Researcher: How does a small helical binder cover greasy side chains while also satisfying exposed backbone groups and a charged arginine? That is the problem at this site on a eukaryotic Costars domain-containing protein.

The target sequence: MGWRPRGVKRHRSFTPLSLAPAPTTGTPASAMNVEKEVDQLVTEIRRIGAQQGDKFGVSFGTLFDDERCQDIFEAIMGTLRAAKRQKKIEYPGQLLLKGTHDTVFIELLV

The starting minibinder, 78 residues long: QSPLELLMESFARRLGRILAKAYDEYGGNYSPYIGEIADVFEEFGLSEEEMRRAMKRYLSPEEFNELVRAVREEMRRR

Co-folded model of the target and the binder:
Amino acid sequence: MGWRPRGVKRHRSFTPLSLAPAPTTGTPASAMNVEKEVDQLVTEIRRIGAQQGDKFGVSFGTLFDDERCQDIFEAIMGTLRAAKRQKKIEYPGQLLLKGTHDTVFIELLV
Amino acid sequence: QSPLELLMESFARRLGRILAKAYDEYGGNYSPYIGEIADVFEEFGLSEEEMRRAMKRYLSPEEFNELVRAVREEMRRR
């Protein structure tokens, strides 16, 4: 008899690949580092920012190139994404690129 | 600026453009673009450490390590 199992298709589990952090408990040190970096980011934006109309903030290029910020933040774009998720800053998009998005305004909300 | 630094900056721009599309279209899920990403990894001839350094300002070590694993898996399938 010609019965065949339908085993030609793989039954592998596929986890989508993502830049967003996985929902995890995380280590206390990792969580504290992100939280500290977001707080420090707010401080540095207050230092180098300026009023633009009714908003206060700084351009991405200025923030990215700032020498203190280069020393403080290892992955500043990760810190920016975290700060946006926490509604401490606002800017269009998610991943900004030096050279391409230098004029994008990063508004401070807090 | 050295030739290596220019190459690393070009790598970061090329990879960053793909990752930005993943954010815009799929919420940061880059699975649909993994073939394109693997092509960029192969095109530049950079070591893993050089690519990590090129992406240092954009990706955490954890994010970069995850991306490398995904690229290695993709390259195995080729």
């Amino acid at each position: 008899m010609g019965w065949r199992p339908r085993g030609v298709k793989r039954h592998r589990s596929f986890t989508p690949l993502s830049l967003a952090p996985a929902p995890t408990t995380g280590t206390p040190a990792s969580a504290m580092n992100v939280e500290k970096e977001v707080d420090q980011l707010v401080t540095e934006i207050r230092r180098i920012g300026a009023q633009q109309g009714d908003k206060f903030g700084v351009s991405f290029g200025t923030l990215f190139d700032d020498e203190r910020c280069q020393d403080i933040f290892e992955a500043i774009m990760g810190t920016l994404r975290a700060a946006k998720r926490q509604k401490k800053i606002e800017y269009p998009g998610q991943l900004l690129l030096k050279g391409t998005h230098d004029t994008v305004f990063i508004e401070l909300l807090v | 600026q050295s030739p290596l630094e220019l190459l690393m900056e070009s790598f970061a721009r090329r990879l960053g453009r793909i990752l930005a599309k993943a954010y815009d279209e799929y919420g940061g899920n880059y699975s649909p673009y993994i073939g394109e990403i693997a092509d960029v990894f192969e095109e530049f001839g950079l070591s893993e450490e050089e690519m990590r350094r090129a992406m240092k300002r954009y990706l955490s070590p954890e994010e970069f390590n995850e991306l490398v694993r995904a690229v290695r898996e993709e390259m195995r399938r080729r």

Modeller: Every structure and outcome here is computed, and none rests on a binding measurement. In the starting model, the binder's L19, Y23, G28 and Y30 gather around the target's L19, a loop residue. Binder R57 and Y58 lie against target F64, while binder E63 forms a salt bridge with target R81. Each trial is compared with the baseline, the best design so far.

Researcher: What does Y23Q, in the binder's first helix, do?

Modeller: It ranks far lower. Tyrosine lies against target L19, R81 and Q94 and hydrogen-bonds to R81. Glutamine still touches L19 and Q94 but loses R81, and binder G28 and Y30 lose their contacts with target L19. The ring probably helps organize this whole patch.

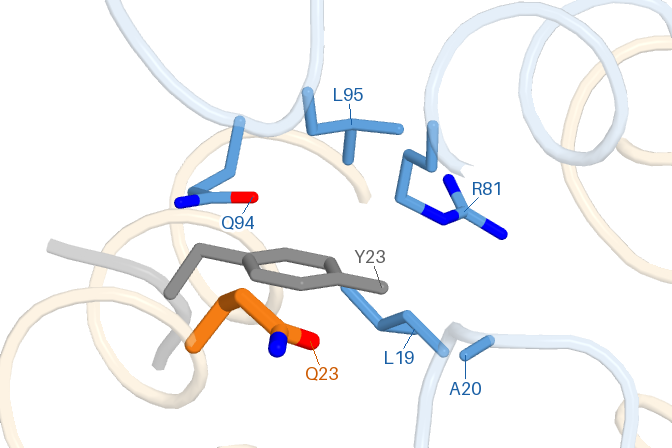
Binder Y23Q near target L19, R81 and Q94, with the old side chain gray, the new one orange and target residues blue. These views use one predicted model apiece and draw its polar contacts as dashes; the text counts only contacts that most of the models share.

Researcher: And S31T, in the second helix?

Modeller: This mutation is predicted to improve binding and joins the baseline. Serine only grazes target P16 and L17, whereas threonine hydrogen-bonds to the L17 backbone. Its extra methyl group may orient the hydroxyl favorably in this pose.

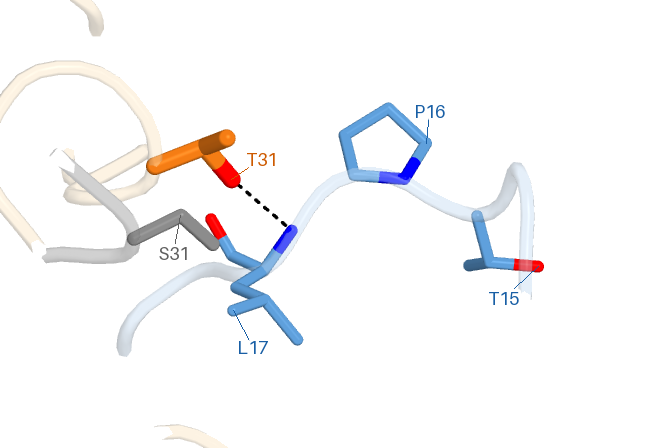
Binder S31T beside target T15, P16 and L17.

Researcher: How does R57K, in the third helix, fare?

Modeller: It comes out far behind in the prediction. Arginine packs against target F64 and Q70 and hydrogen-bonds to the F64 backbone. Lysine still touches F64 but bonds to the backbones of target Q70 and F73 instead, and elsewhere binder Y23 loses its bond to target R81. Positive charge alone seems insufficient without arginine's reach and flat guanidinium group.

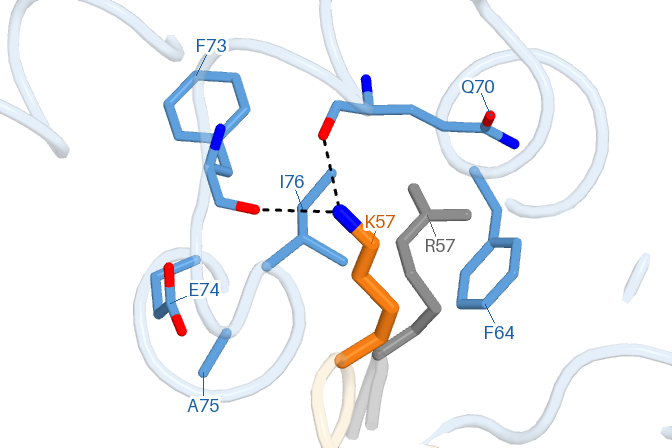
Binder R57K with target F64, Q70 and F73.

Researcher: What about F41L, in the second helix?

Modeller: The variant is predicted to bind much more weakly. Phenylalanine only brushes target W3, and leucine makes no lasting target contact. The pose moves, and binder M51 and V68 both leave W3. Direct contacts explain little here, though the ring may support the binder's own packing.

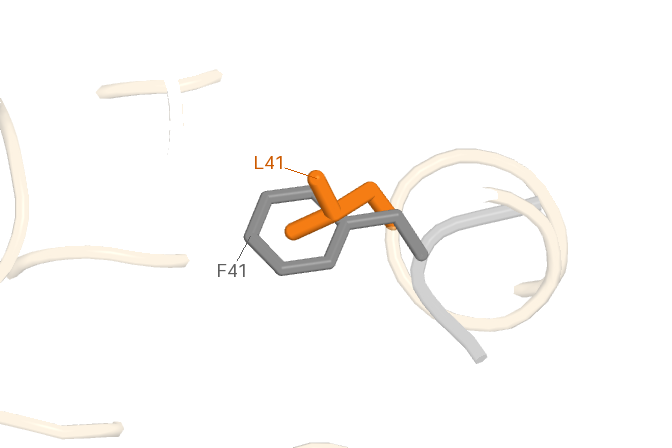
Binder F41L, with no target residue close enough to be drawn.

Researcher: What happens with A20F, in the first helix?

Modeller: It is predicted to impair binding severely. Alanine rests on target L95, and phenylalanine also reaches target H101. However, the binder shifts, losing its Y23 bond to target R81 and its Y30 contact with target L17. The ring is probably too bulky to fit without disturbing its neighbors.

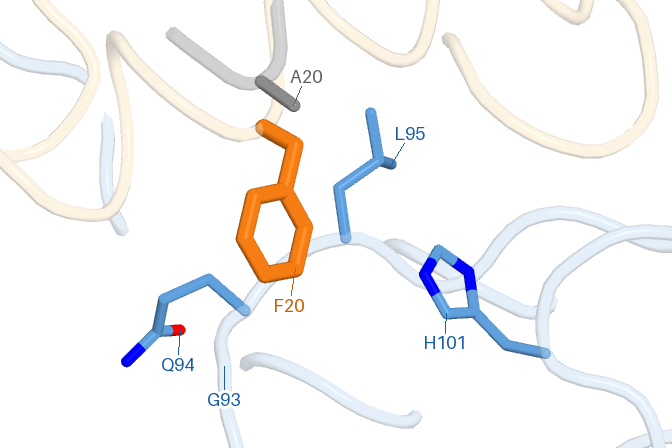
Binder A20F beside target Q94, L95 and H101.

Researcher: And L59Q, in the loop after the third helix?

Modeller: It ranks far below the baseline. Leucine has only marginal contact with target L19 and A75, yet the glutamine variant cannot be placed reliably on the target. The contacts do not explain this, although a polar residue might unsettle the binder's local packing.

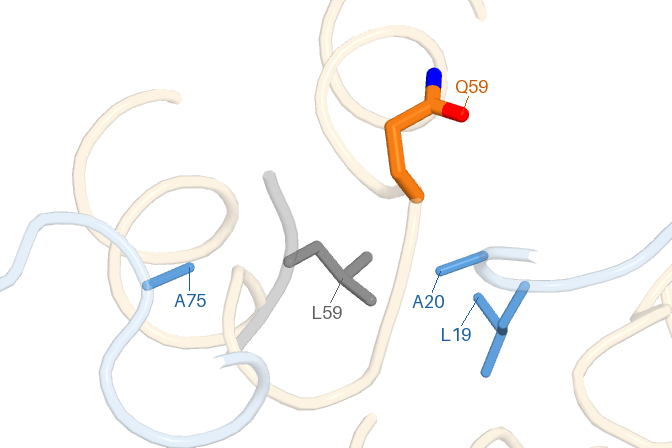
Binder L59Q laid onto the earlier design's pose, near target L19, A20 and A75.

Researcher: What does A20V do in the first helix?

Modeller: It comes out ahead in the prediction and is carried forward with S31T. Valine keeps alanine's contact with target L95 and adds target L97 and H101. The pose adjusts, bringing binder Y58 against target L95 and binder Y30 against target F14. A compact branched side chain seems to fill space that alanine leaves empty and phenylalanine overfills.

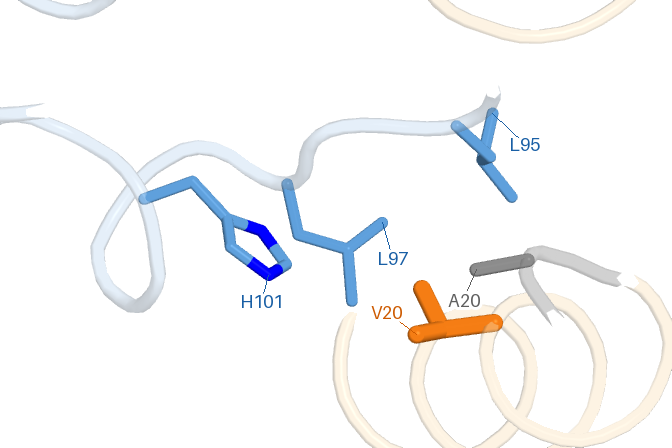
Binder A20V with target L95, L97 and H101.

Researcher: How does Y23Q behave on this baseline?

Modeller: It ranks lower again. Here tyrosine hydrogen-bonds to the target L17 backbone and lies against target L17, R81, Q94 and L95. Glutamine, in a shifted pose, touches target L19 and Q94. It apparently cannot replace the ring's broad surface in either setting.

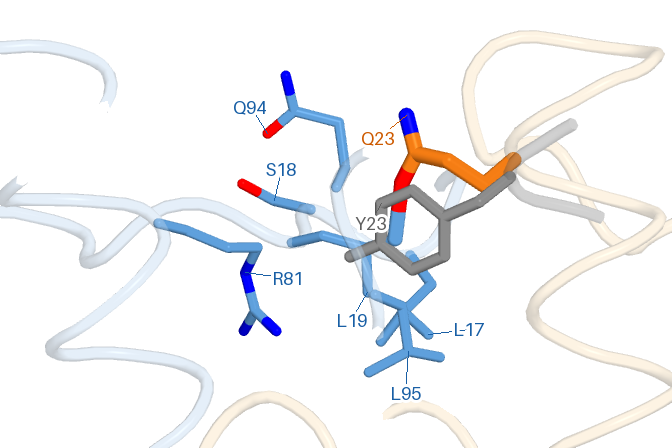
Binder Y23Q among target L17, L19, R81, Q94 and L95.

Researcher: What about R57Y, in the third helix?

Modeller: Much weaker binding is predicted. Tyrosine retains the packing against target F64 and the main-chain bonds to target I76 and M77. It loses arginine's bond to the F64 backbone and its contact with target Q70, and the pose changes. This suggests that the site needs arginine's polar tip as well as its flat surface.

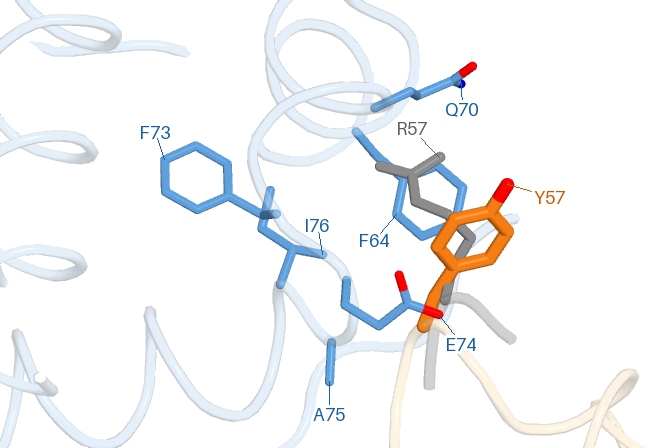
Binder R57Y near target F64, Q70 and I76.

Researcher: And next door, Y58F?

Modeller: That falls far behind in the prediction, with no dependable pose. Tyrosine sits among target F64, M77, L95 and L97 and hydrogen-bonds to the target K98 backbone. Phenylalanine lacks only the hydroxyl, so that bond probably anchors the ring in its hydrophobic surroundings.

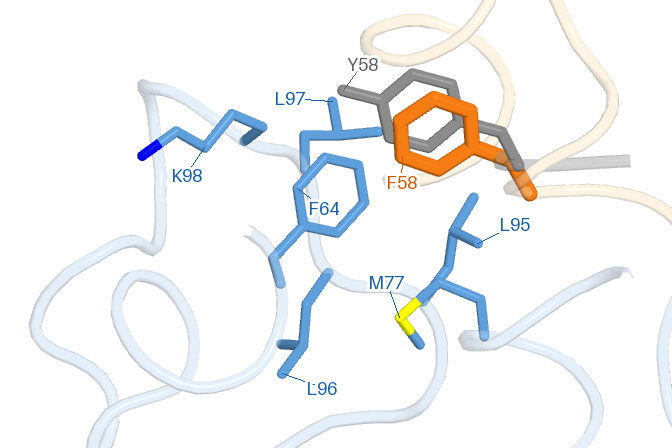
Binder Y58F with target F64, M77, L95, L97 and K98.

Researcher: What comes of combining G16V in the first helix, G28W in the following loop, R57F in the third helix and R77Q in the fourth?

Modeller: Together they rank far lower. Valine lies more closely against target L95 and L97 than glycine does, while tryptophan finds no stable contact. Phenylalanine loses arginine's bond to the target F64 backbone, and glutamine gives up a like-charge contact with target R12. The other mutations at binder position 57 make R57F a suspect, but this trial cannot assign blame.

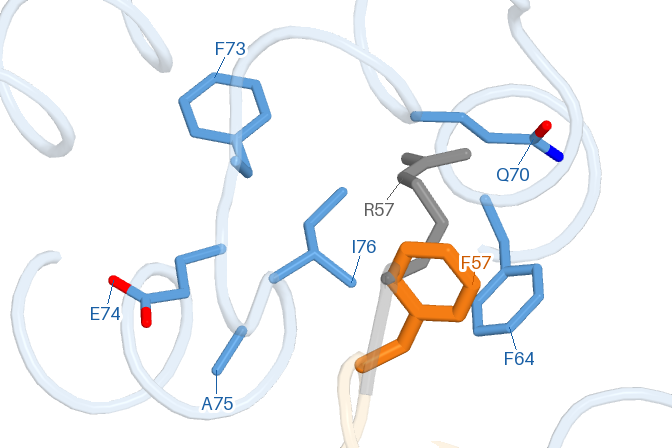
Binder R57F beside target F64, Q70 and I76.

Researcher: What if T31S restores serine in the second helix?

Modeller: Predicted binding is essentially unchanged, so the baseline keeps threonine. In the current pose threonine touches target F14 and no longer bonds to target L17, while serine has no persistent contact. Threonine's earlier advantage therefore seems to depend on the pose.

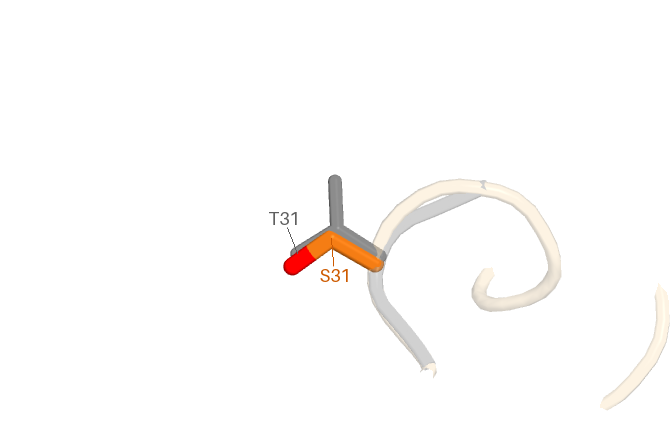
Binder T31S, with the old binder laid onto the new pose and no target residue close enough to be drawn.

Researcher: How does Y23S, in the first helix, compare?

Modeller: It is predicted to bind more weakly. Serine loses tyrosine's bond to the target L17 backbone and its packing against target R81, and only skims target L19, Q94 and L95. As the pose moves, binder Y30 also leaves target F14. A hydroxyl evidently does little here without the ring to carry it to the target and cover the surface in between.

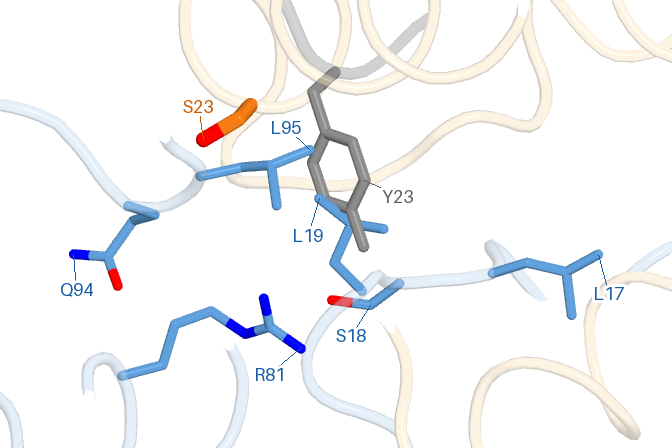
Binder Y23S among target L17, L19, R81, Q94 and L95.

Researcher: And Y30W, in the second helix?

Modeller: It ranks about level with the baseline and is not kept. Tyrosine contacts target F14 and L17, whereas tryptophan keeps only L17 as the pose moves. Either aromatic ring appears adequate to cover that leucine.

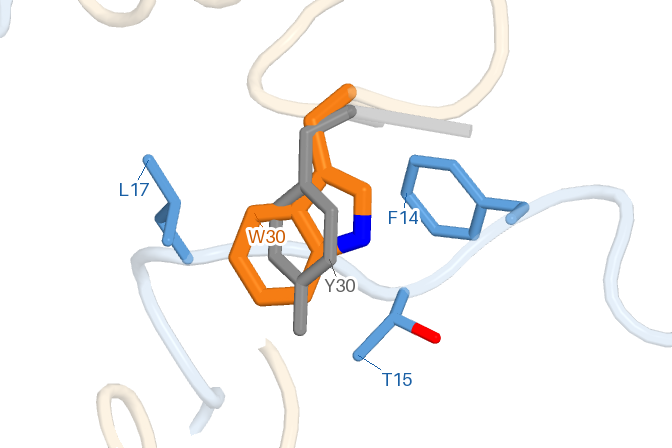
Binder Y30W beside target F14, T15 and L17.

Researcher: What about G16A and Y23F in the first helix, together with T31G and A38L in the second?

Modeller: This set comes out far behind in the prediction. It has no reliable pose, so its new contacts cannot be read. In the baseline, binder G16 grazes target L95 and L97, binder Y23 bonds to the target L17 backbone, binder T31 touches target F14, and binder A38 has no lasting target contact. Phenylalanine removes a hydroxyl, glycine may loosen the helix, and the larger alanine or leucine could crowd their neighbors, but the trial cannot separate these possibilities.

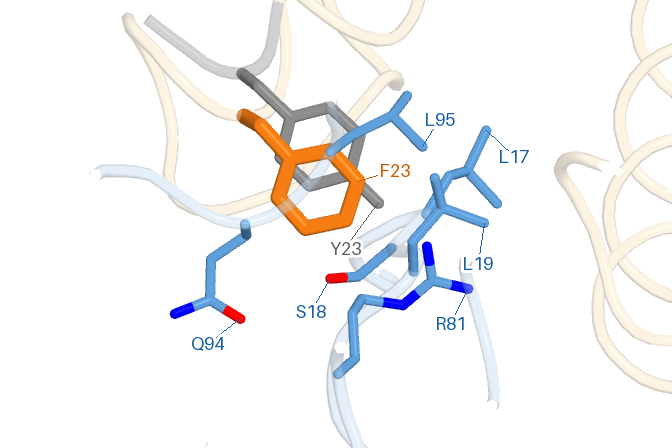
Binder Y23F near target L17, L19, R81, Q94 and L95.

Researcher: And R13L in the first helix, T31S in the second, and F64W and E66N in the fourth?

Modeller: The combination is predicted to bind more tightly and becomes the baseline. Leucine lightly touches target L97 and T100, where arginine has no regular contact. Serine rests against target L17 in place of threonine's contact with target F14. Neither residue at binder position 64 makes a lasting target contact, and asparagine gives up glutamate's faint one with target T15. In the new pose, binder L19 and Y23 move from target L17 to target L19, and binder G28 forms a main-chain bond with that leucine. The gain may come from this repositioning. T31S alone is neutral on the same baseline, and no single mutation can take the credit.

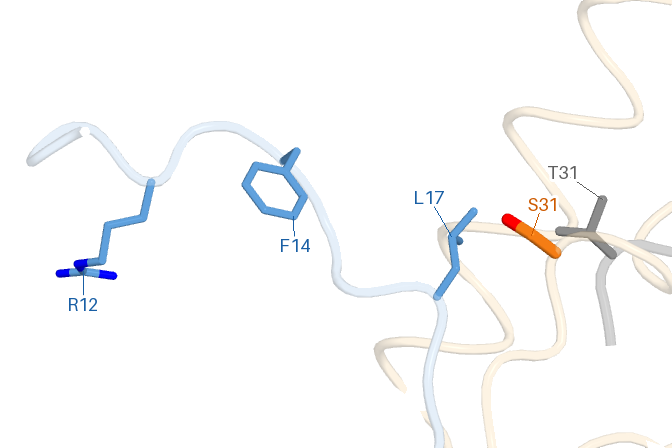
Binder T31S near target R12, F14 and L17.

Researcher: Which design is best overall?

Modeller: The one from that last trial, which ranks far higher than the start and has a confidently predicted interface. It carries R13L, A20V, F64W and E66N, with position 31 back at its original serine.

The final sequence: QSPLELLMESFALRLGRILVKAYDEYGGNYSPYIGEIADVFEEFGLSEEEMRRAMKRYLSPEEWNNLVRAVREEMRRR

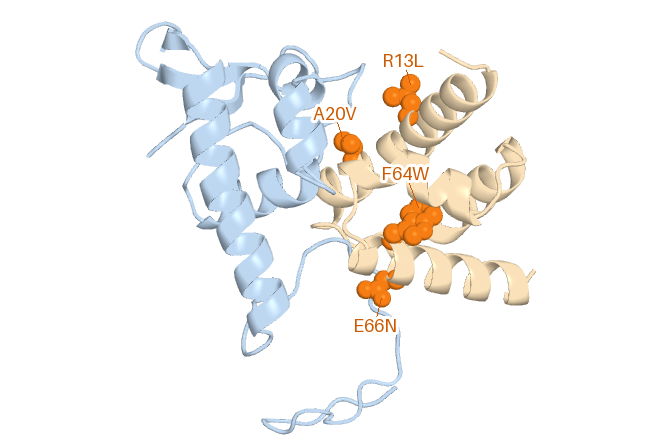
The whole final complex, with the target pale blue, the binder pale orange and the side chains that differ from the start as orange spheres.

Researcher: So what does this target want from a binder?

Modeller: The predictions favor three anchors that combine packing with hydrogen bonds. Arginine at binder position 57 lies against target F64, Q70 and I76 and bonds to the F64 backbone. Tyrosine at 58 sits among target F64, M77, L95 and L97 and bonds to the target K98 backbone. Tyrosine at 23 spans target L19, R81, Q94 and L95, bonding to R81 and the L19 backbone.

Around these, they favor a compact hydrophobic residue such as valine at binder position 20, against target L95 and L97, and either tyrosine or tryptophan at 30, over target L17. The final model also keeps the main-chain bond from binder G28 to target L19 and the salt bridge from binder E63 to target R81, though neither position is tested alone.

The changes to avoid, by these predictions, are lysine or an aromatic ring at binder position 57, loss of the hydroxyl at 58, smaller polar residues at 23 and a bulky ring at 20. Binder F41 and L59 are also best kept, since replacing either is predicted to impair binding sharply even where it scarcely meets the target.